User: The target is translation initiation factor 1A, from an archaeon of the TACK group, and the binder is an antibody Fv. Residues are numbered sequentially along each chain.
Target: MSKRKEDREEVERSLDAEMEELLPADELEIFGRVLEPLGKGHFRVECIDNLIRICRVRGKLRGRRAWIKRGDIVLISLWPFQRTKGDIVVRYDRQQVEWLIEKGYIPRDWATLEEG
Starting VH and VL: VH: QVQLQQSAAELARPGASVKMSCKASGYDFTFYIMHWIKQRPGQGLEWIGYIFPQLNIIEYNQKFRDKTTLTADKSSSTAYMQLSSLTSEDSAVYYCARLGGAENGNDYWGQGTLVTVSA VL: QAVVTQESALTTSPGETVTLTCRSSTGALDDLVIVNWVQEKPDHLFTGLIGGNSNRLPGVPARFSGSLIGDKAALTITGAQTEDEAIYFCALISVENTVFGGGTKLTVL

Structure prediction before any mutation:
């Protein structure tokens, strides 16, 4: 087995373990796609239920809000008792998004422009 | 292809209940909100509510909250709407629909279920 | 609850540009709302036209466009055709509520 193939397999096992801690923990966490920034660390987000919520960056991501852009796939922690708002708690990179699609956590056409 | 196939027309008496269905095919039923919409003859469209099957999240128009019950069966990809305590005002065509989101997606409408309430 | 108002009827001619509007009784449309447009033709034939305020749905002719103008949503048909004669509804969609407008009957003569 080549060094490249061994490295690829190690990355795949690491990604499975990494993603276990990055999935929704309960019914108050939902996947979303960033539509546009609204300023002051707030974003319009289309959640997987196809509804819009106003979300702000929380925790470690506060210093990285300039990196969050239109089209990013994120995990939203919904505010209790304010169903129109949430916090962005995870921003998935390209490899993680592909993992989510392959495992069936988000729909393929939700993350692409392909017609059905 | 995406299809929403609704159950057959209902003829009912005042005070009865009816339960209609909307079977989805051609997509993963659990990922999308299913809306229910009422149209009386010669009238516009009136939103009844929605159900998000993945999380069983249900939202009702306040007007219909005591009239309707929305449910979904993920294993059969079927949404249901029950209307109770029927009156003549409930005579209408009822649609299920998957409406497009902000950037991606398409609209799909069922063919409608006619409910006629008469004594 | 919000009431969504549309023109009850409009008349245009083939080749003309016509704009249909959609207004909420609560004033300006906020960031939580998206506006969809749907066309109804005879025998309850519903065809989605615009999603998310301005995104033309797959297969919809390019003459249809959606926009937000001031505190209204607008559907513009640039170069109307006789087959565009129909009833047009807007829908204001949010987490807690969805409201359809009363519908605009468009006549193309």
């Amino acid at each position: 087995m080549s060094k490249r193939k061994e490295d690829r397999e190690e990355v795949e096992r690491s990604l499975d373990a990494e993603m276990e801690e990055l999935l929704p923990a309960d019914e108050l966490e939902i996947f979303g796609r960033v539509l546009e920034p609204l300023g002051k660390g707030h974003f319009r987000v289309e959640c997987i239920d196809n509804l819009i919520r106003i979300c702000r960056v929380r925790g470690k991501l506060r210093g990285r809000r300039a990196w969050i852009k239109r089209g990013d796939i994120v995990l939203i922690s919904l505010w209790p008792f304010q169903r129109t708002k949430g916090d962005i708690v995870v921003r998935y990179d390209r490899q993680q998004v592909e993992w989510l699609i392959e495992k069936g956590y988000i729909p393929r056409d939700w993350a692409t422009l392909e017609e059905g | 292809q995406v299809q929403l196939q609704q159950s057959a027309a209902e003829l009912a008496r005042p005070g009865a209940s009816v339960k209609m269905s909307c079977k989805a095919s051609g997509y993963d039923f659990t990922f999308y909100i299913m809306h229910w919409i009422k149209q009386r003859p010669g009238q516009g469209l009136e939103w009844i509510g929605y159900i998000f099957p993945q999380l069983n999240i249900i939202e009702y128009n306040q007007k219909f909250r005591d009239k309707t019950t929305l449910t979904a069966d993920k294993s059969s990809s079927t949404a249901y709407m029950q209307l109770s305590s029927l009156t003549s005002e409930d005579s209408a065509v009822y649609y299920c629909a998957r409406l497009g989101g902000a950037e991606n997606g398409n609209d799909y409408w069922g063919q409608g279920t006619l409910v006629t309430v008469s004594a | 609850q919000a009431v969504v108002t549309q023109e009850s009827a409009l008349t245009t001619s083939p080749g003309e540009t016509v704009t249909l509007t959609c207004r909420s009784s609560t004033g300006a449309l906020d960031d939580l709302v998206i506006v969809n447009w749907v066309q109804e033709k005879p025998d309850h034939l519903f065809t989605g036209l615009i999603g998310g305020n301005s995104n033309r749905l797959p297969g919809v002719p390019a003459r249809f466009s959606g926009s937000l103008i001031g505190d209204k949503a607008a559907l513009t048909i640039t170069g109307a055709q006789t087959e565009d004669e129909a009833i047009y509804f807007c829908a204001l969609i949010s987490v807690e509520n969805t409201v359809f407008g009363g519908g605009t009957k468009l006549t193309v003569l």
The structures are computed, and whether a change helps or hurts is judged from those predicted interfaces, not from measurement. The first step puts VH G101N, in CDR-H3, on the starting design. Does it hurt the binder's binding?

Expert: Yes, predicted binding is worse, so the starting design stays the parent. VH Gly101 only comes near the target's Glu46 and Asn50. Asn101 makes a hydrogen bond to Glu46, and the neighbouring VH Glu103 gains contact with the target's Leu113. A new hydrogen bond is evidently not enough here. Perhaps the added polar bulk costs more than the bond returns.

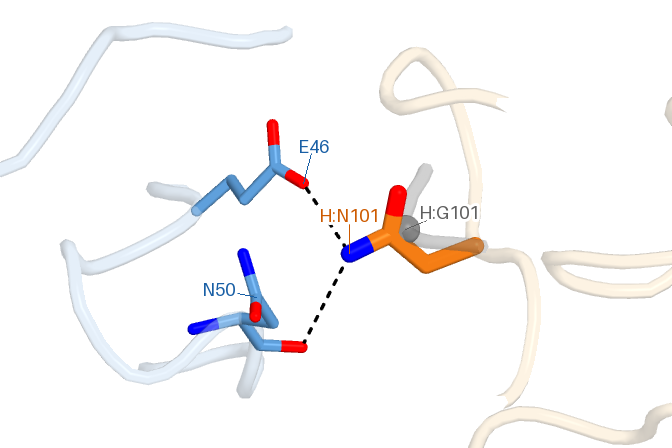
VH G101N in close-up beside the target's Glu46 and Asn50, with the old side chain gray, the new one orange and target residues blue. Dashes in these pictures mark polar contacts in a single prediction; the text follows the consensus of the predictions, so the two can differ.

User: The next step is a pair on the same parent: VH I33H + E103R, in CDR-H1 and CDR-H3. What consequence does it have for the binding of the binder to the target?

Expert: Binding is predicted to become weaker, and the parent is kept. VH Ile33 rests on the target's Asp49 and Leu51; His33 keeps both and adds a hydrogen bond to Asp49. VH Glu103 sits against Leu35 and forms a salt bridge with the target's Arg70. Arg103 still touches Leu35, but the salt bridge is gone and its positive charge now lies close to the target's Arg33. That charge reversal is a likely cost, though the pair doesn't show how the loss divides.

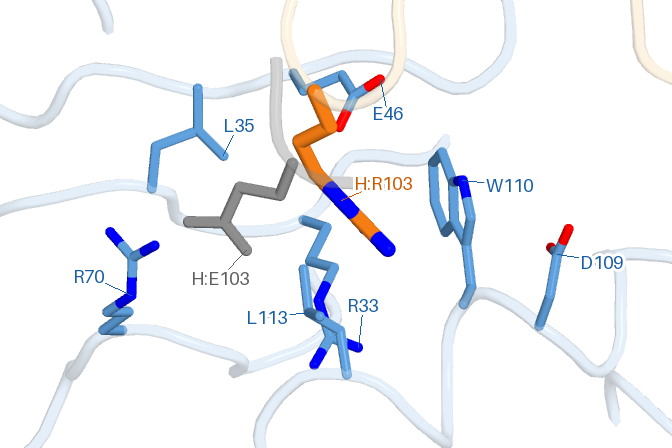
VH E103R in close-up, with the target's Arg33, Leu35, Glu46 and Arg70 among the residues drawn.

User: I'm tempted to drop VH F31V + G101H from the panel. Would that mean missing a better binder?

Expert: No, drop it; binding is predicted to decline sharply, and the parent stands. In the parent, VH Phe31 in CDR-H1 lies across the target's Ile48, Tyr105, Ile106 and Pro107, while Gly101 makes only slight contact. The model can't place the double variant reliably, so there are no new contacts to read. Valine offers much less surface than phenylalanine and histidine is far bulkier than glycine, but which matters more is left open.

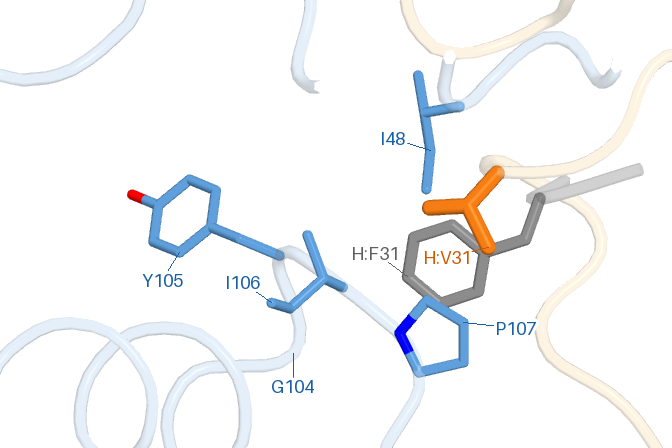
VH F31V in close-up, near the target's Ile48, Tyr105, Ile106 and Pro107.

User: For the VH N104D + VL L32W variant, indicate the direction of any change in binding to the target.

Expert: Steeply downward: predicted binding deteriorates, and the parent is unchanged. VH Asn104, in CDR-H3, is only loosely near the target's Arg33, Asp109, Trp110 and Leu113. VL Leu32, in CDR-L1, sits against the target's Arg53, Ile54 and Thr84. The variant's placement is again unreliable, so its contacts explain nothing directly. Tryptophan's size could be a problem at VL 32, but the two changes can't be separated.

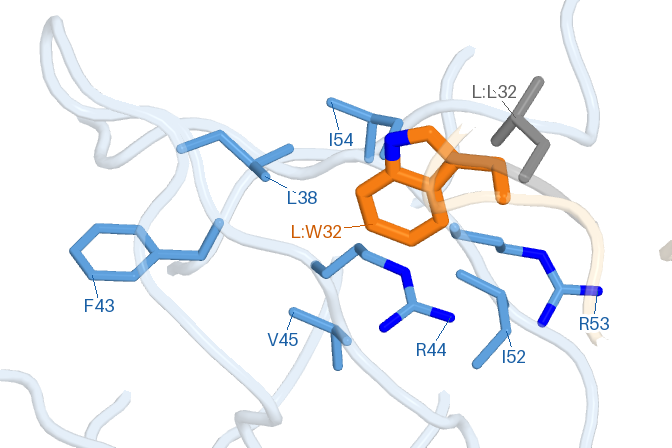
VL L32W laid onto the earlier design's pose, with the target's Ile52, Arg53 and Ile54 among the residues drawn.

User: Compare the VH Y50N + A102S variant with the parent: which binds the target more tightly?

Expert: The parent does, by a large predicted margin, and it is kept. VH Tyr50, in CDR-H2, lies against the target's Leu51, and VH Ala102, in CDR-H3, makes a hydrogen bond to Glu46 through its backbone. No dependable pose emerges for the variant. Asparagine gives up the aromatic ring that covered a greasy leucine, which may contribute, but the pair leaves the share of each change unknown.

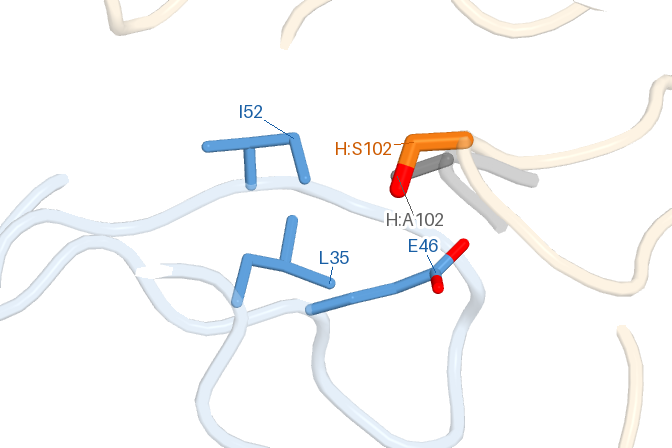
VH A102S in close-up, with the target's Leu35, Glu46 and Ile52.

User: We are trying to decide which designs to keep. Should VH F31V + VL S94Q bind the target worse than the parent?

Expert: Yes, it is expected to bind worse, and the parent stays. This time the pose is readable. Val31 keeps the target's Ile48 but loses Tyr105, Ile106 and Pro107. VL position 94, in CDR-L3, has only slight contact with Leu51 before and after. VH Phe52 trades Ile48 for Ile30, VH Leu55 reaches Glu27, and the backbone of VH Glu103 bonds to Glu46. Valine's smaller surface is the likeliest reason, though it isn't tested alone.

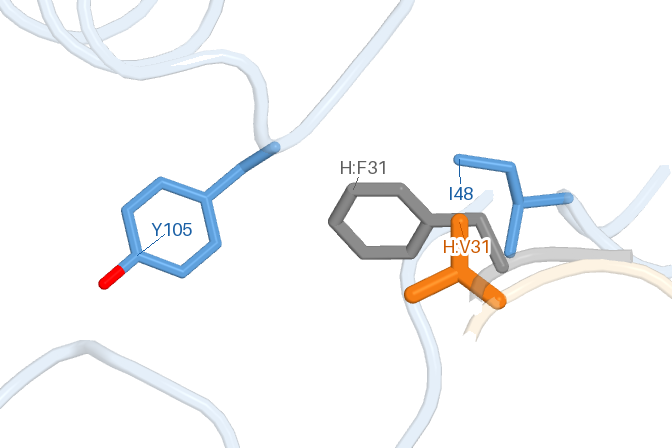
VH F31V with the old binder laid onto the new pose, beside the target's Ile48 and Tyr105.

User: Next comes VH F31L + VL L32M. Does it hurt the binder's binding?

Expert: Yes, predicted binding falls, and the parent is retained. Leu31 still touches all four of Phe31's partners: Ile48, Tyr105, Ile106 and Pro107. VL Met32 keeps the target's Ile54 and Thr84 but loses Arg53, while VL Val95 gains Thr84. These small shifts don't settle the matter. Losing the aromatic ring at VH 31 may count, but so may the methionine.

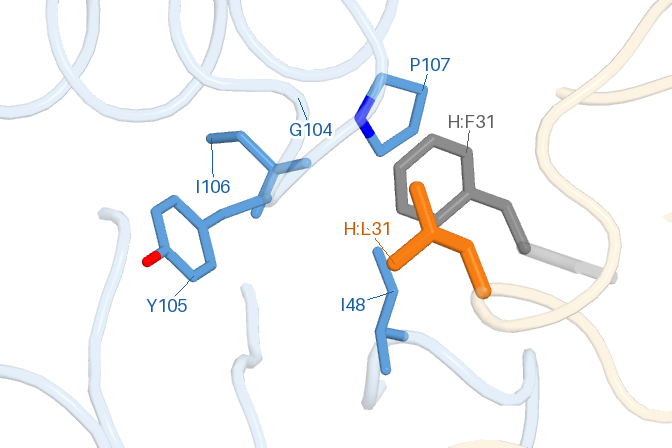
VH F31L in close-up, near the target's Ile48, Tyr105, Ile106 and Pro107.

User: What consequence does VH Y50W have for the binding of the binder to the target?

Expert: Binding is predicted to become weaker, so Tyr50 stays in the parent. Both tyrosine and tryptophan rest on the target's Leu51, so the contacts alone don't explain the drop. Tryptophan is larger and lacks tyrosine's hydroxyl; either difference might make it a poorer fit.

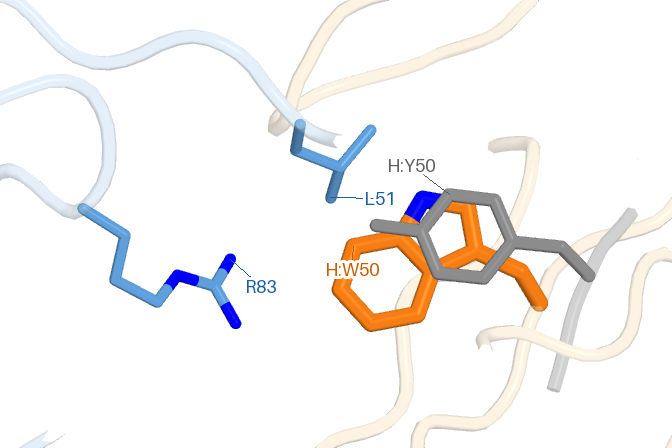
VH Y50W in close-up, with the target's Leu51 and Arg83.

User: I'm tempted to drop VL L32H from the panel. Would that mean missing a better binder?

Expert: Yes, keep it; it is predicted to bind better and becomes the new parent. His32 holds on to the target's Ile54 and Thr84 and exchanges Arg53 for Ile52. Next to it, VL Asp31 gains contact with Ile54. Histidine is a smaller ring than tryptophan and more polar than leucine or methionine, which may suit a patch that mixes isoleucines with a threonine.

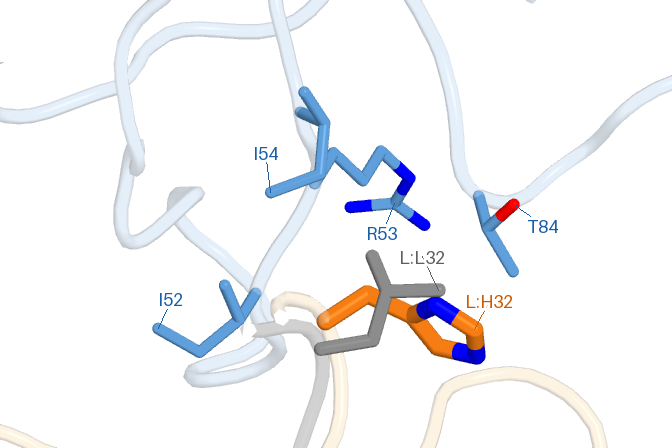
VL L32H in close-up, with the target's Ile52, Arg53, Ile54 and Thr84.

User: With His32 in the parent, take VH E103Y + N104L, both in CDR-H3. Indicate the direction of any change in binding to the target.

Expert: Far downward: predicted binding deteriorates badly, and the His32 parent is kept. Tyr103 still touches the target's Leu35 and adds Leu113, but the salt bridge to Arg70 is reduced to a hydrogen bond. Leu104 settles on Glu46 and Asn50, a greasy side chain against polar ones. In the light chain, Asp31 loses Leu38 and His32 loses Ile54. The lost charge pairing and the mismatched leucine are both plausible causes, not separable here.

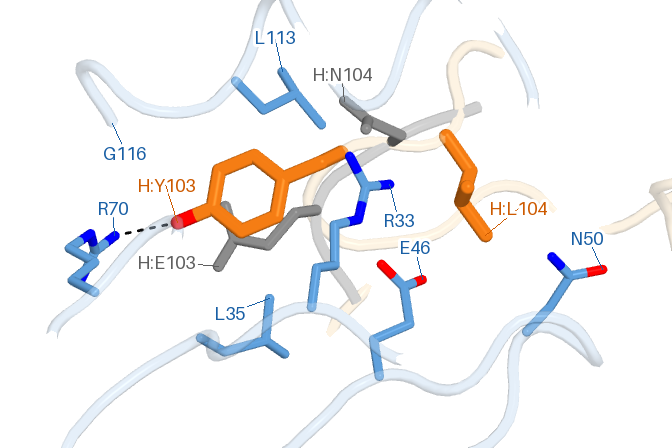
VH E103Y + N104L in close-up, with the target's Arg33, Leu35, Glu46, Asn50 and Arg70 among the residues drawn.

User: Compare the VH Q54L + VL E96D variant with the parent: which binds the target more tightly?

Expert: The variant, by prediction, and both changes carry forward. The contacts don't say why. VH Gln54, in CDR-H2, is only marginally near the target's Ile48 and Tyr105, and Leu54 only marginally near Ile48. VL Glu96, in CDR-L3, touches Thr84, whereas the shorter Asp96 merely comes near Arg83. VH Ala102 even loses Leu35. The credit belongs to the pair.

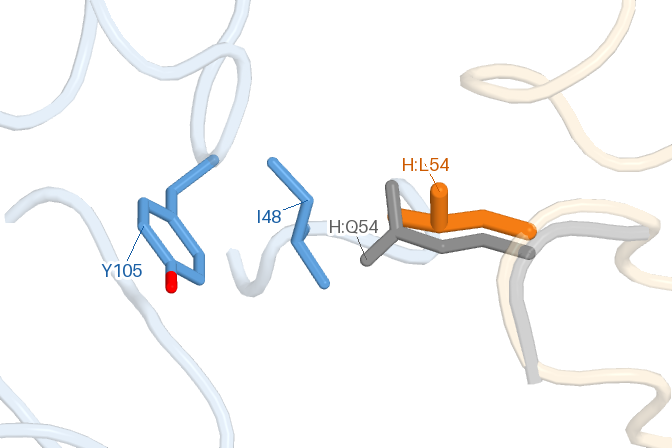
VH Q54L in close-up, beside the target's Ile48 and Tyr105.

User: Should VH I33L bind the target worse than this parent?

Expert: No, about the same is expected, so the parent keeps Ile33. Leu33 preserves everything: contact with the target's Asp49 and Leu51, and the backbone hydrogen bond to Asn50. The two side chains are similar in size and equally greasy, which fits the even result.

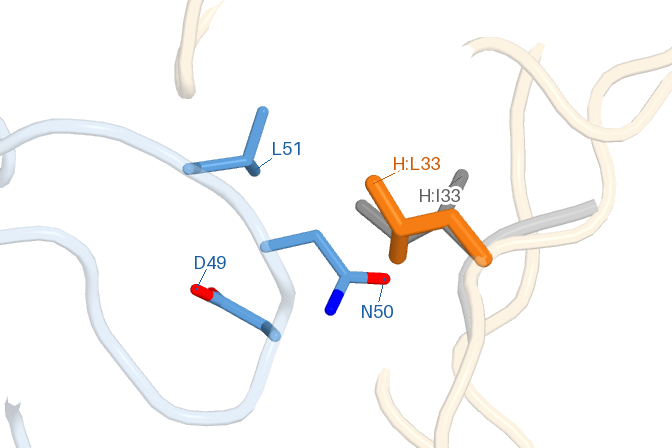
VH I33L in close-up, with the target's Asp49, Asn50 and Leu51.

User: Now VH N104H + VL N53R, in CDR-H3 and CDR-L2. Does it hurt the binder's binding?

Expert: No, it is predicted to help, and both changes join the parent. Asn104 was only loosely near the target's Arg33 and Leu113; His104 lies against Arg33 and hydrogen-bonds to it. VL Arg53 brings a positive charge close to the target's Arg44, which looks unfavorable. Elsewhere, VH Ala102 gains Glu46 and VL Ile34 gains Leu51, while VL Val95 lets go of the target's Arg53. The histidine's new contacts are the likelier source of the gain, but the pair doesn't prove it.

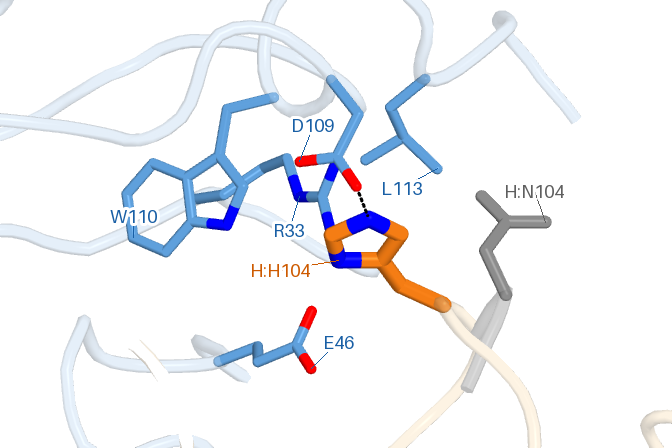
VH N104H in close-up, with the target's Arg33, Glu46, Asp109, Trp110 and Leu113.

User: What consequence does VH G101S have for the binding of the binder to the target?

Expert: Essentially none; predicted binding is unchanged, and the parent keeps Gly101. Ser101 has no lasting contact with the target. Around it, VH His104 moves its hydrogen bond from Arg33 to Glu46, VH Ile33 gains Asn50 and VH Glu103 gains Arg33, while VH Ala102 loses its packing against Glu46 and Ile52. These gains and losses may roughly cancel.

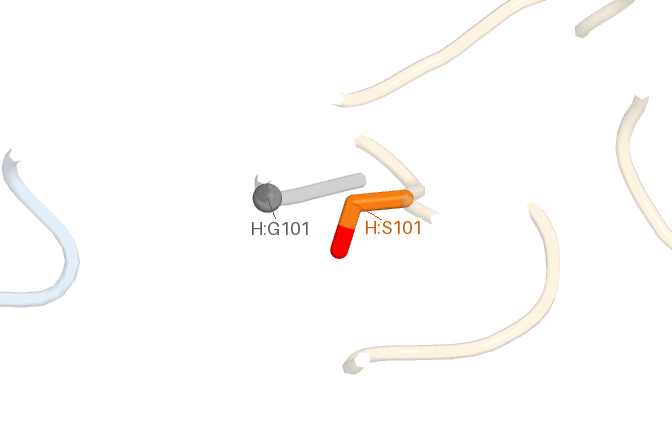
VH G101S with the old binder laid onto the new pose, where no target residue is close enough to be drawn.

User: Which design is the overall best, and how does it differ from the start?

Expert: It is the current parent: the starting design plus VL L32H, VH Q54L, VL E96D, VH N104H and VL N53R. It is predicted to bind far better than the start, with a confidently modelled interface.
Final VH and VL: VH: QVQLQQSAAELARPGASVKMSCKASGYDFTFYIMHWIKQRPGQGLEWIGYIFPLLNIIEYNQKFRDKTTLTADKSSSTAYMQLSSLTSEDSAVYYCARLGGAEHGNDYWGQGTLVTVSA VL: QAVVTQESALTTSPGETVTLTCRSSTGALDDHVIVNWVQEKPDHLFTGLIGGRSNRLPGVPARFSGSLIGDKAALTITGAQTEDEAIYFCALISVDNTVFGGGTKLTVL

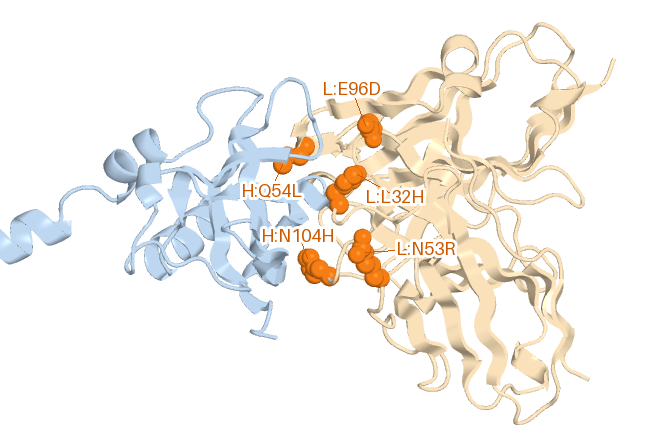
The whole final complex, with the target pale blue, the binder pale orange and the side chains that differ from the start as orange spheres.

User: So what does this target want from a binder?

Expert: The predictions favor a greasy, aromatic-rich heavy-chain surface flanked by well-placed charges. At VH 31, phenylalanine covers Ile48, Tyr105, Ile106 and Pro107; valine and leucine appear only in losing pairs. VH 33 wants a greasy side chain against Asp49 and Leu51, and isoleucine and leucine serve equally. At VH 50, tyrosine on Leu51 is preferred to tryptophan, and asparagine fares badly in a pair.

In CDR-H3, keep position 101 small: glycine and serine are level, while asparagine is worse. Glutamate at 103 pairs with Arg70, and both replacements, arginine and tyrosine, come in losing pairs. Histidine at 104 engages Arg33 in a winning pair, whereas aspartate and leucine there sit in losing ones. VH Glu59 also forms a salt bridge, with Arg83, but is never varied.

In the light chain, histidine at 32 is the clearest single gain, meeting Ile52, Ile54 and Thr84. VH Leu54 and VL Asp96 are supported only together, and VL Arg53 only alongside VH His104. What to avoid, on this evidence, is extra bulk at VH 50, a polar side chain as large as asparagine at VH 101, and, more tentatively, positive charge at VH 103, where the target's own arginines are close.